The binder covers a mostly helical surface on the BACK domain-containing region of a BPM/SPOP protein from Cricetidae. This surface lies near the start of the target chain and mixes small and hydrophobic side chains with a tyrosine and several charged residues. The binder is a helical minibinder of 81 residues. Every structure and binding outcome described here comes from computation rather than measurement.

Target sequence: MADAVLAAADKYGLERLKVMCERALCMDLSVENAAHTLFLADLHSAVQLKTQAMDFITARASEVFQTSTWKTVVDSYPHLVNEVCVSLASAQCPFLEPPLKRLKRS

Starting binder: SSIKKLRKFRKKYEKIIKEGKFNAEVFLSLLKELVSILIKMEKNGEEIEAKEELKKMDLDEFFLQAEGVSPEEIKKFLSSN

This is the structural model for those sequences.
């Protein structure tokens, strides 16, 4: 259901629906679902959820990287792996790269 | 047809709002129906018709009602089939 709801929200510009879903999915973030949540957020341009999933993954990277969902992301979506690596590097050394701006109007 | 279902949905929504019978259970039921209709309309190539009908519905008011629905209820809905 989440994929279908986010897809509809993105396609028809239902920003309040997107925000509502982003909040619920953000509060449900876990080691087991973080990689999948990052993927869904990227696929449907759920920018706030993507930022929160990215922050969760960088804070818990050693645990998340052991999950099968993360290994799927590594195999199939290397651009997301690159974004996570940049986020990790920025957390260790702030002058390497400023935070990405992900605020976009719907 | 799918456009007829969306028009019926709009009339149903307008009646519920007018009567003040809006709670979390009603909101989530209506949301599930709306998403189902929109998915079917996309598969049928009726995207333009869906966008035009959605403009008539003033969905900002519809989704303002969602602020009273807990994140747990939304998560359960998103996990449903």
């Amino acid at each position: 259901m989440a994929d279908a709801v986010l897809a509809a929200a993105d396609k028809y510009g239902l920003e309040r629906l997107k925000v509502m879903c982003e909040r619920a999915l953000c509060m449900d973030l876990s080691v087991e679902n973080a990689a999948h949540t990052l993927f869904l957020a990227d696929l449907h341009s759920a920018v706030q959820l993507k930022t929160q999933a990215m922050d969760f993954i960088t804070a818990r990277a050693s645990e998340v990287f052991q999950t099968s969902t993360w290994k799927t992301v590594v195999d199939s979506y290397p651009h997301l792996v690159n974004e996570v690596c940049v986020s990790l590097a920025s957390a260790q050394c702030p002058f390497l790269e400023p935070p990405l701006k992900r605020l976009k109007r719907s | 047809s799918s456009i007829k279902k969306l028009r019926k949905f709009r009339k149903k929504y307008e009646k519920i709002i007018k009567e003040g019978k809006f709670n979390a259970e009603v909101f989530l039921s209506l949301l599930k129906e709306l998403v189902s209709i929109l998915i079917k309309m996309e598969k049928n190539g009726e995207e333009i018709e869906a966008k035009e009908e959605l403009k008539k519905m003033d969905l900002d008011e519809f989704f303002l009602q969602a602020e009273g629905v807990s994140p747990e209820e939304i998560k359960k809905f998103l996990s449903s089939n």

Each variant is built on and compared with the reference, the best design up to that point. Mutations are always in the binder.

V35I alters a residue in helix 2 that rests against the target's V5. The variant is a better predicted binder and becomes the reference. I35 keeps the same partner, so its extra methyl group probably fills the space beside V5 more snugly while preserving a branched, hydrophobic shape.

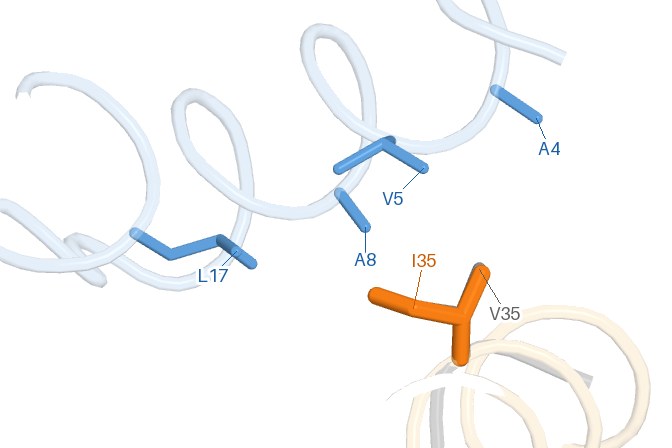
V35I near the target's A4, V5, A8 and L17, with the old side chain gray, the new one orange and target residues blue. Throughout, dashed lines are the polar contacts of just the one model drawn; the text follows the consensus of the predictions, so the two can differ.

E42D shortens a helix 2 side chain that forms a salt bridge with the target's K11. Predicted binding is essentially unchanged, and the reference stays. D42 still makes the bridge, suggesting that the long, flexible lysine can reach either acid.

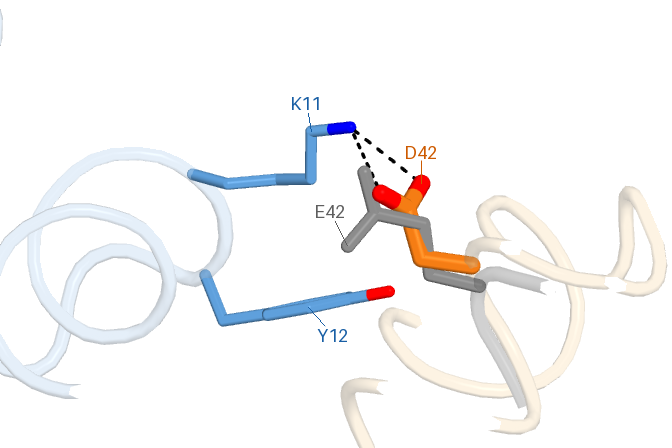
E42D with the target's K11 and Y12.

A50H/A66L/K75R changes residues in helices 3, 4 and 5, which respectively touch the target's Y12, touch M20 and form a salt bridge with D28. The variant underperforms badly in silico and is dropped. H50 loses Y12, L66 adds the target's L17, and R75 lies against A24 and D28 without the bridge. Histidine may be too bulky or polar beside Y12, but any of these mutations could be responsible.

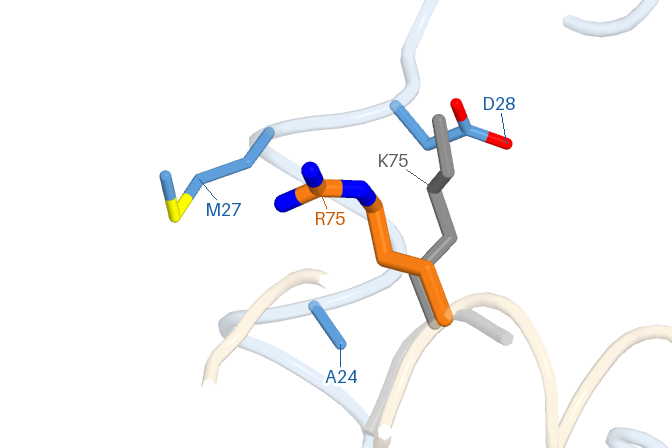
K75R with the target's A24, M27 and D28.

In L54Y/K75E/L78K, the original L54 touches the target's Y12 and K75 pairs with D28. L78, in helix 5, nestles among the target's A2, V5, C21 and L25, with a backbone hydrogen bond to A2. This variant is far less likely to bind, by the model, and is discarded. It cannot be placed reliably on the target, so its contacts are unknown. Plausible causes include burying a lysine in a hydrophobic pocket and setting a glutamate beside the acidic D28.

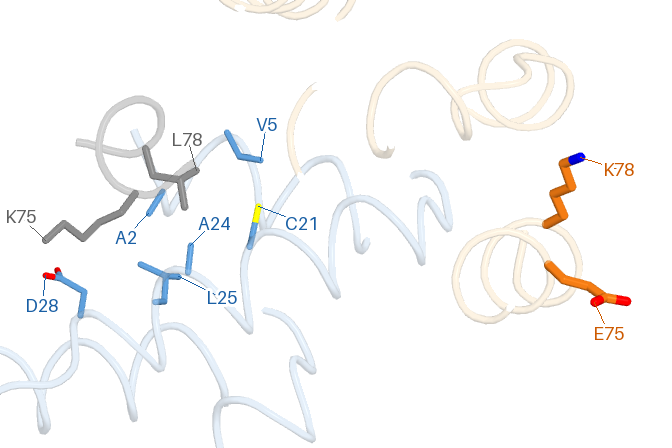
L78K and K75E, laid onto the earlier design's pose, with the target's A2, V5, C21, A24, L25 and D28.

F63D replaces an aromatic ring in helix 4 that lies against the target's R16 and L17. The mutation is predicted to weaken binding, so F63 stays. D63 touches the target's L14 and R16 and hydrogen-bonds to the backbone of E15, R16 and L17, while the binder's F27, E42 and A50 lose packing contacts. The new hydrogen bonds apparently do not repay the loss of the ring and the cost of stripping water from a charge.

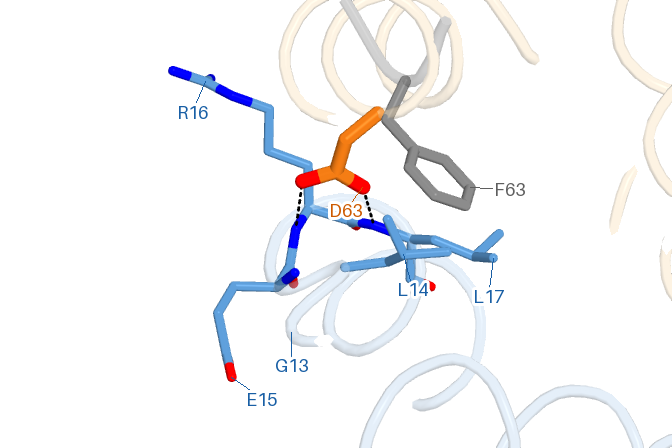
F63D, with the old binder laid onto the new pose, near the target's G13, L14, E15, R16 and L17.

E47N removes the charge from a helix 3 residue that forms a salt bridge with the target's K11. The result is a poorer predicted binder and is not kept. N47 still touches K11, but its bridge is gone, as is that of the binder's E42. In this reference, the paired acids may help hold the lysine in place.

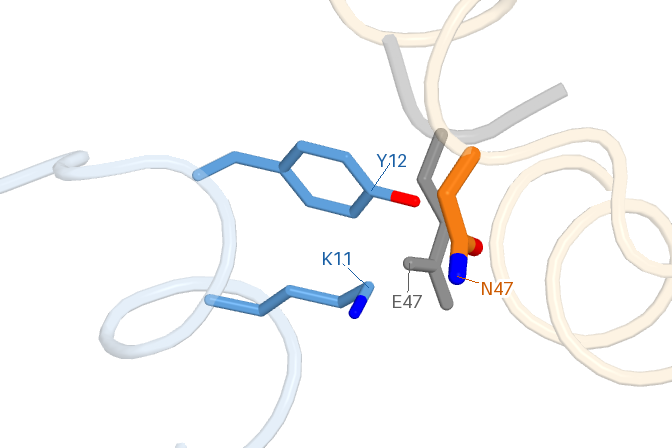
E47N with the target's K11 and Y12.

S2L falls in helix 1, where the serine has no lasting contact with the target. The variant performs about the same in silico, leaving the reference unchanged. Leucine makes no lasting contact either, which probably explains the indifference.

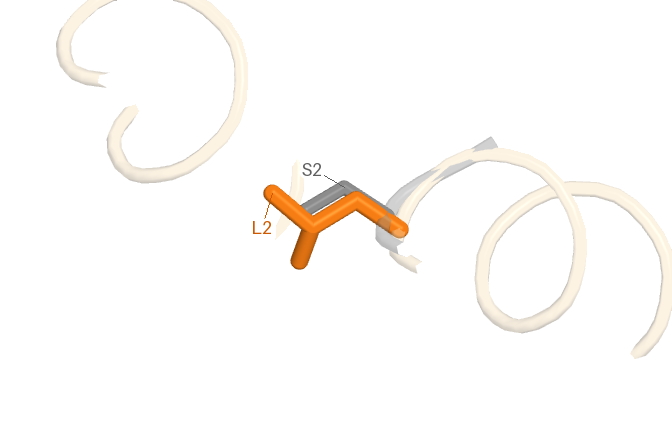
S2L, with no target residue close enough to be drawn.

F63W enlarges the ring that sits against the target's R16 and L17. This variant is expected to be a weaker binder and is set aside. W63 keeps both partners and adds L14, so the contacts alone do not explain the decline. Together with F63D, it suggests a site suited to phenylalanine's particular size and nonpolar character.

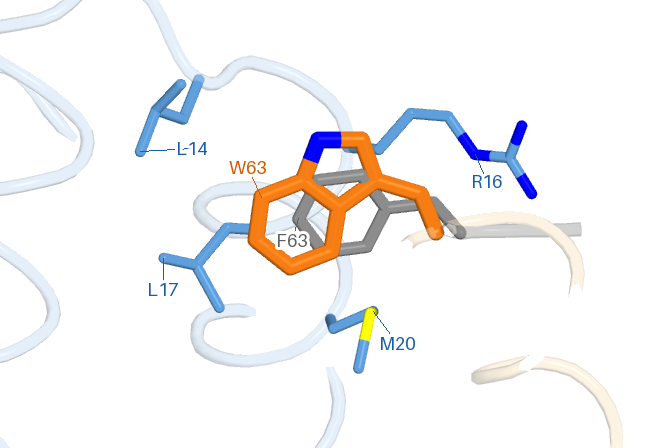
F63W with the target's L14, R16, L17 and M20.

A50F/L54V/F63E changes two helix 3 residues that touch the target's Y12, along with the ring against R16 and L17. The combination is predicted to weaken binding greatly and is dropped. F50 still reaches Y12, but the shorter V54 does not. E63 makes the same backbone hydrogen bonds as D63 did. An acid there is again a likely liability, although the changes around Y12 may add to the loss.

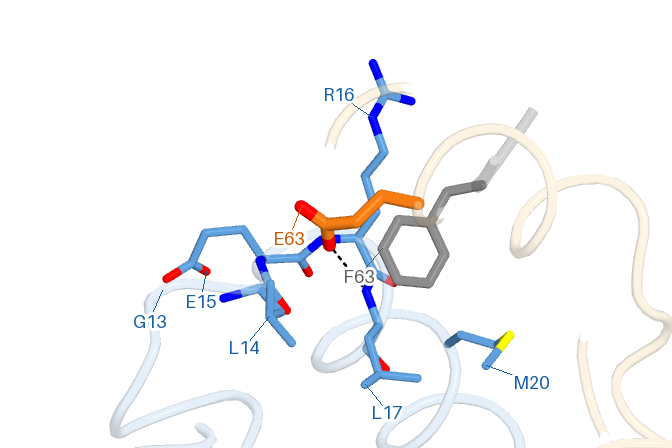
F63E with the target's G13, L14, E15, R16, L17 and M20.

F27L/K75F/F77Y involves F27 in helix 2, which touches the target's M20, and two helix 5 residues: K75, paired with D28, and F77, which only grazes V5. The variant outperforms the reference in silico and takes its place, carrying all three mutations forward. L27 has no persistent target contact, F75 lies across the target's A24 and M27, and Y77 meets M1. The binder's I35, L38 and I39 gain contacts with the target's L17, L14 and A4 respectively, while L31 loses L17 and the salt bridges to K11 disappear. Better hydrophobic packing may outweigh the lost charge pairs, but no single mutation can be credited.

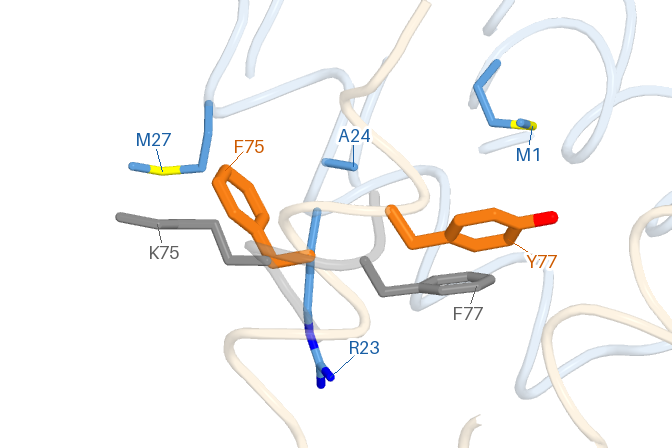
K75F and F77Y, with the old binder laid onto the new pose, near the target's M1, R23, A24 and M27.

K32R/I39Q/S79N alters K32, which now makes no consistent target contact, I39, which covers the target's A4 and V5 from helix 2, and S79, which brushes A24. The variant is a much poorer predicted binder and is not adopted. R32 reaches the target's M1, Q39 only skims A4, and N79 lacks a stable partner. The K11 bridges return, but the binder's I35 and L38 lose their recent gains. A polar glutamine over a nonpolar patch is a reasonable suspect, though it is not tested alone.

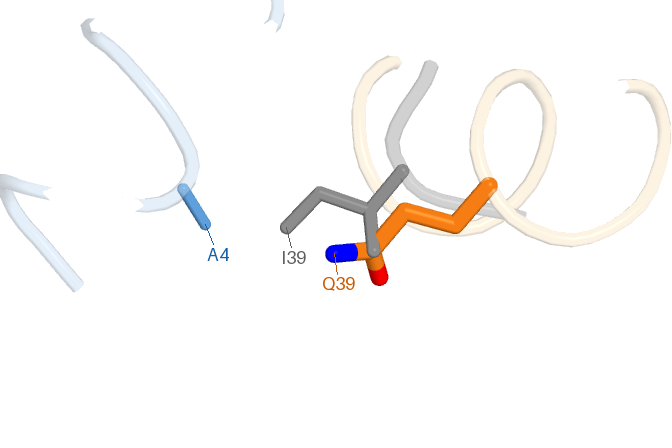
I39Q, with the old binder laid onto the new pose, beside the target's A4.

P71E/F75R/Y77F lies within helix 5, where P71 has no regular partner, F75 covers the target's A24 and M27, and Y77 touches M1. By the model, this variant is much less likely to bind, and the reference holds. E71 reaches M27, R75 keeps the ring's partners and adds a salt bridge with D28, and F77 scarcely meets M1. Again the K11 bridges return as helix 2 loses hydrophobic contacts, suggesting that charge pairs substitute poorly for that packing. Losing the proline could also alter the start of helix 5.

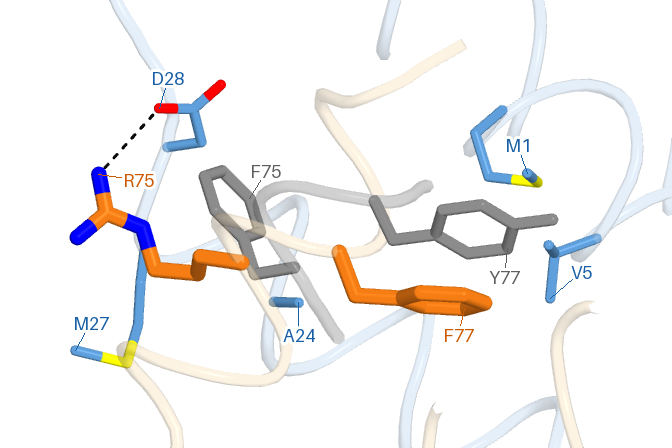
F75R and Y77F, with the old binder laid onto the new pose, near the target's M1, V5, A24, M27 and D28.

E46R reverses the charge of a loop residue whose backbone hydrogen-bonds to the target's Y12. It underperforms in silico and is not retained. R46 loses that bond, and the binder's E67 loses its salt bridge with the target's R16, although the binder's K51 gains a hydrogen bond to the backbone of K11. A positive charge near that target lysine may unsettle the loop.

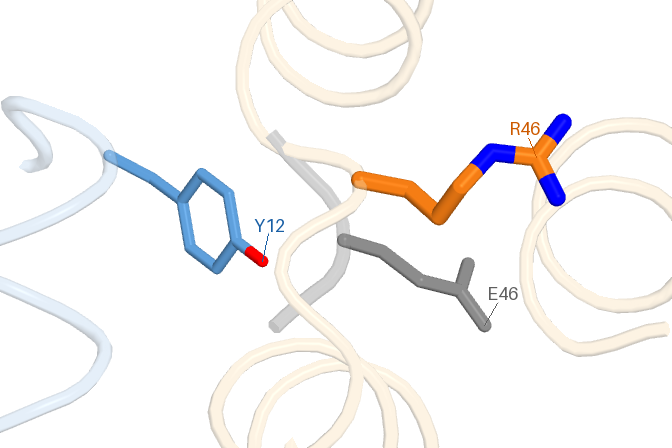
E46R with the target's Y12.

G45Y/L54F/D60L replaces a loop glycine that grazes the target's K11, the leucine against Y12, and a helix 4 aspartate against R16. The variant is expected to be a far weaker binder and is discarded. Y45 finds no lasting partner, F54 touches Y12 and L14, and L60 makes only glancing contact with R16. The binder's M41 also loses its backbone hydrogen bond to Y12. The loop may need glycine's flexibility, and arginine may prefer an acidic neighbour, but these effects cannot be separated.

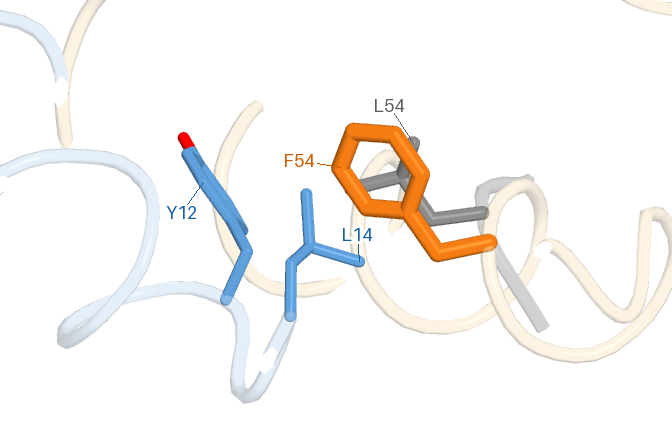
L54F with the target's Y12 and L14.

L38Q/K51L/F63Y changes L38, against the target's Y12 and L14, K51, also against Y12, and F63, now touching L14, R16, L17 and M20. These mutations are predicted to weaken binding sharply and are left behind. No dependable binding arrangement emerges, so there are no new contacts to inspect. Adding polar groups at positions 38 and 63 may disrupt the hydrophobic centre of the interface.

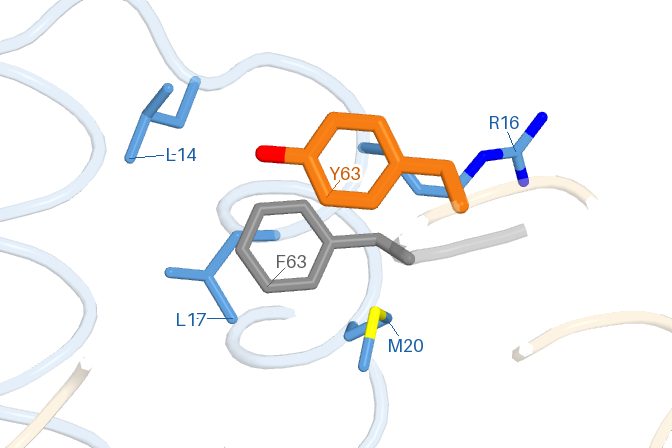
F63Y, laid onto the earlier design's pose, with the target's L14, R16, L17 and M20.

In E46I/S79Y/S80D, the original E46 hydrogen-bonds through its backbone to the target's Y12, S79 brushes A24, and S80 shares a backbone hydrogen bond with M1. The variant is a far poorer predicted binder, so the reference remains. I46 preserves the bond to Y12 and Y79 reaches the target's D28, but D80 lets go of M1. The binder's I35, L59 and L78 also lose hydrophobic contacts. A displaced tail could contribute, although the mutation at 46 cannot be excluded.

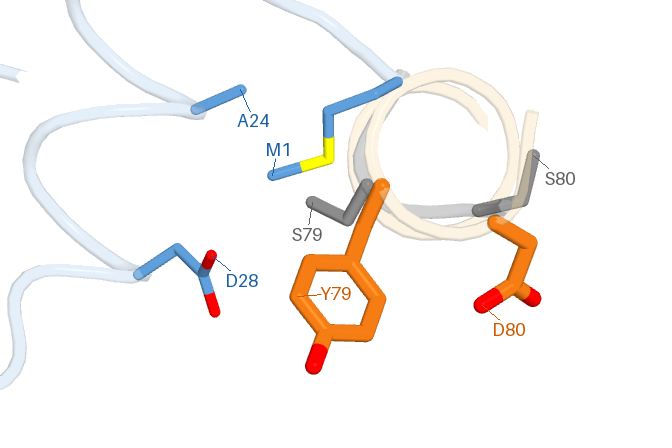
S79Y and S80D with the target's M1, A24 and D28.

The best design overall carries F27L/V35I/K75F/F77Y. It is expected to be a much stronger binder than the starting design, and its interface is modelled with confidence.

Final binder: SSIKKLRKFRKKYEKIIKEGKFNAEVLLSLLKELISILIKMEKNGEEIEAKEELKKMDLDEFFLQAEGVSPEEIFKYLSSN

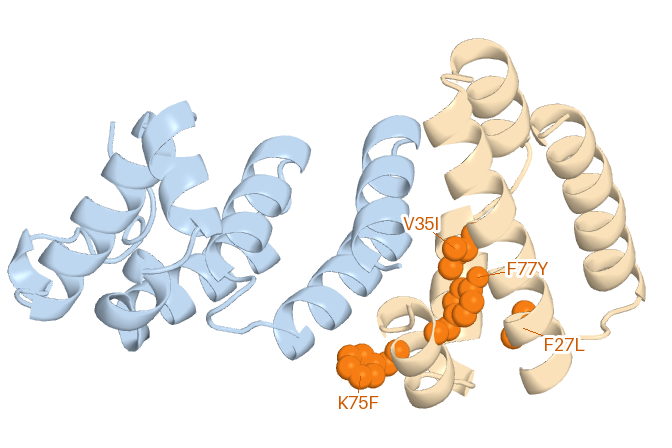
The final complex, with the target pale blue, the binder pale orange and side chains that differ from the start as orange spheres.

For this target, the predictions favor a continuous hydrophobic face. Branched, nonpolar side chains at binder positions 35, 38, 39 and 78 cover the target's A4, V5, L14, L17, M20 and C21, with isoleucine preferred over valine at 35. Phenylalanine suits position 63, where both aspartate and tryptophan fare worse. Aromatic residues at 75 and 77 cover the target's A24, M27 and M1, though their support comes only from combined mutations.

Around the target's Y12, the favored design keeps binder residues A50, K51 and L54, plus backbone hydrogen bonds from M41, E42 and E46. The backbones of its L78 and S80 secure the start of the target chain. Acids at binder positions 47, 60 and 67 face the target's K11 and R16, and either acid appears acceptable at 42. The predictions argue against arginine at 46 and, less directly, against polar replacements at 38, 39 and 78, extra bulk beside Y12, and trading hydrophobic packing for more salt bridges.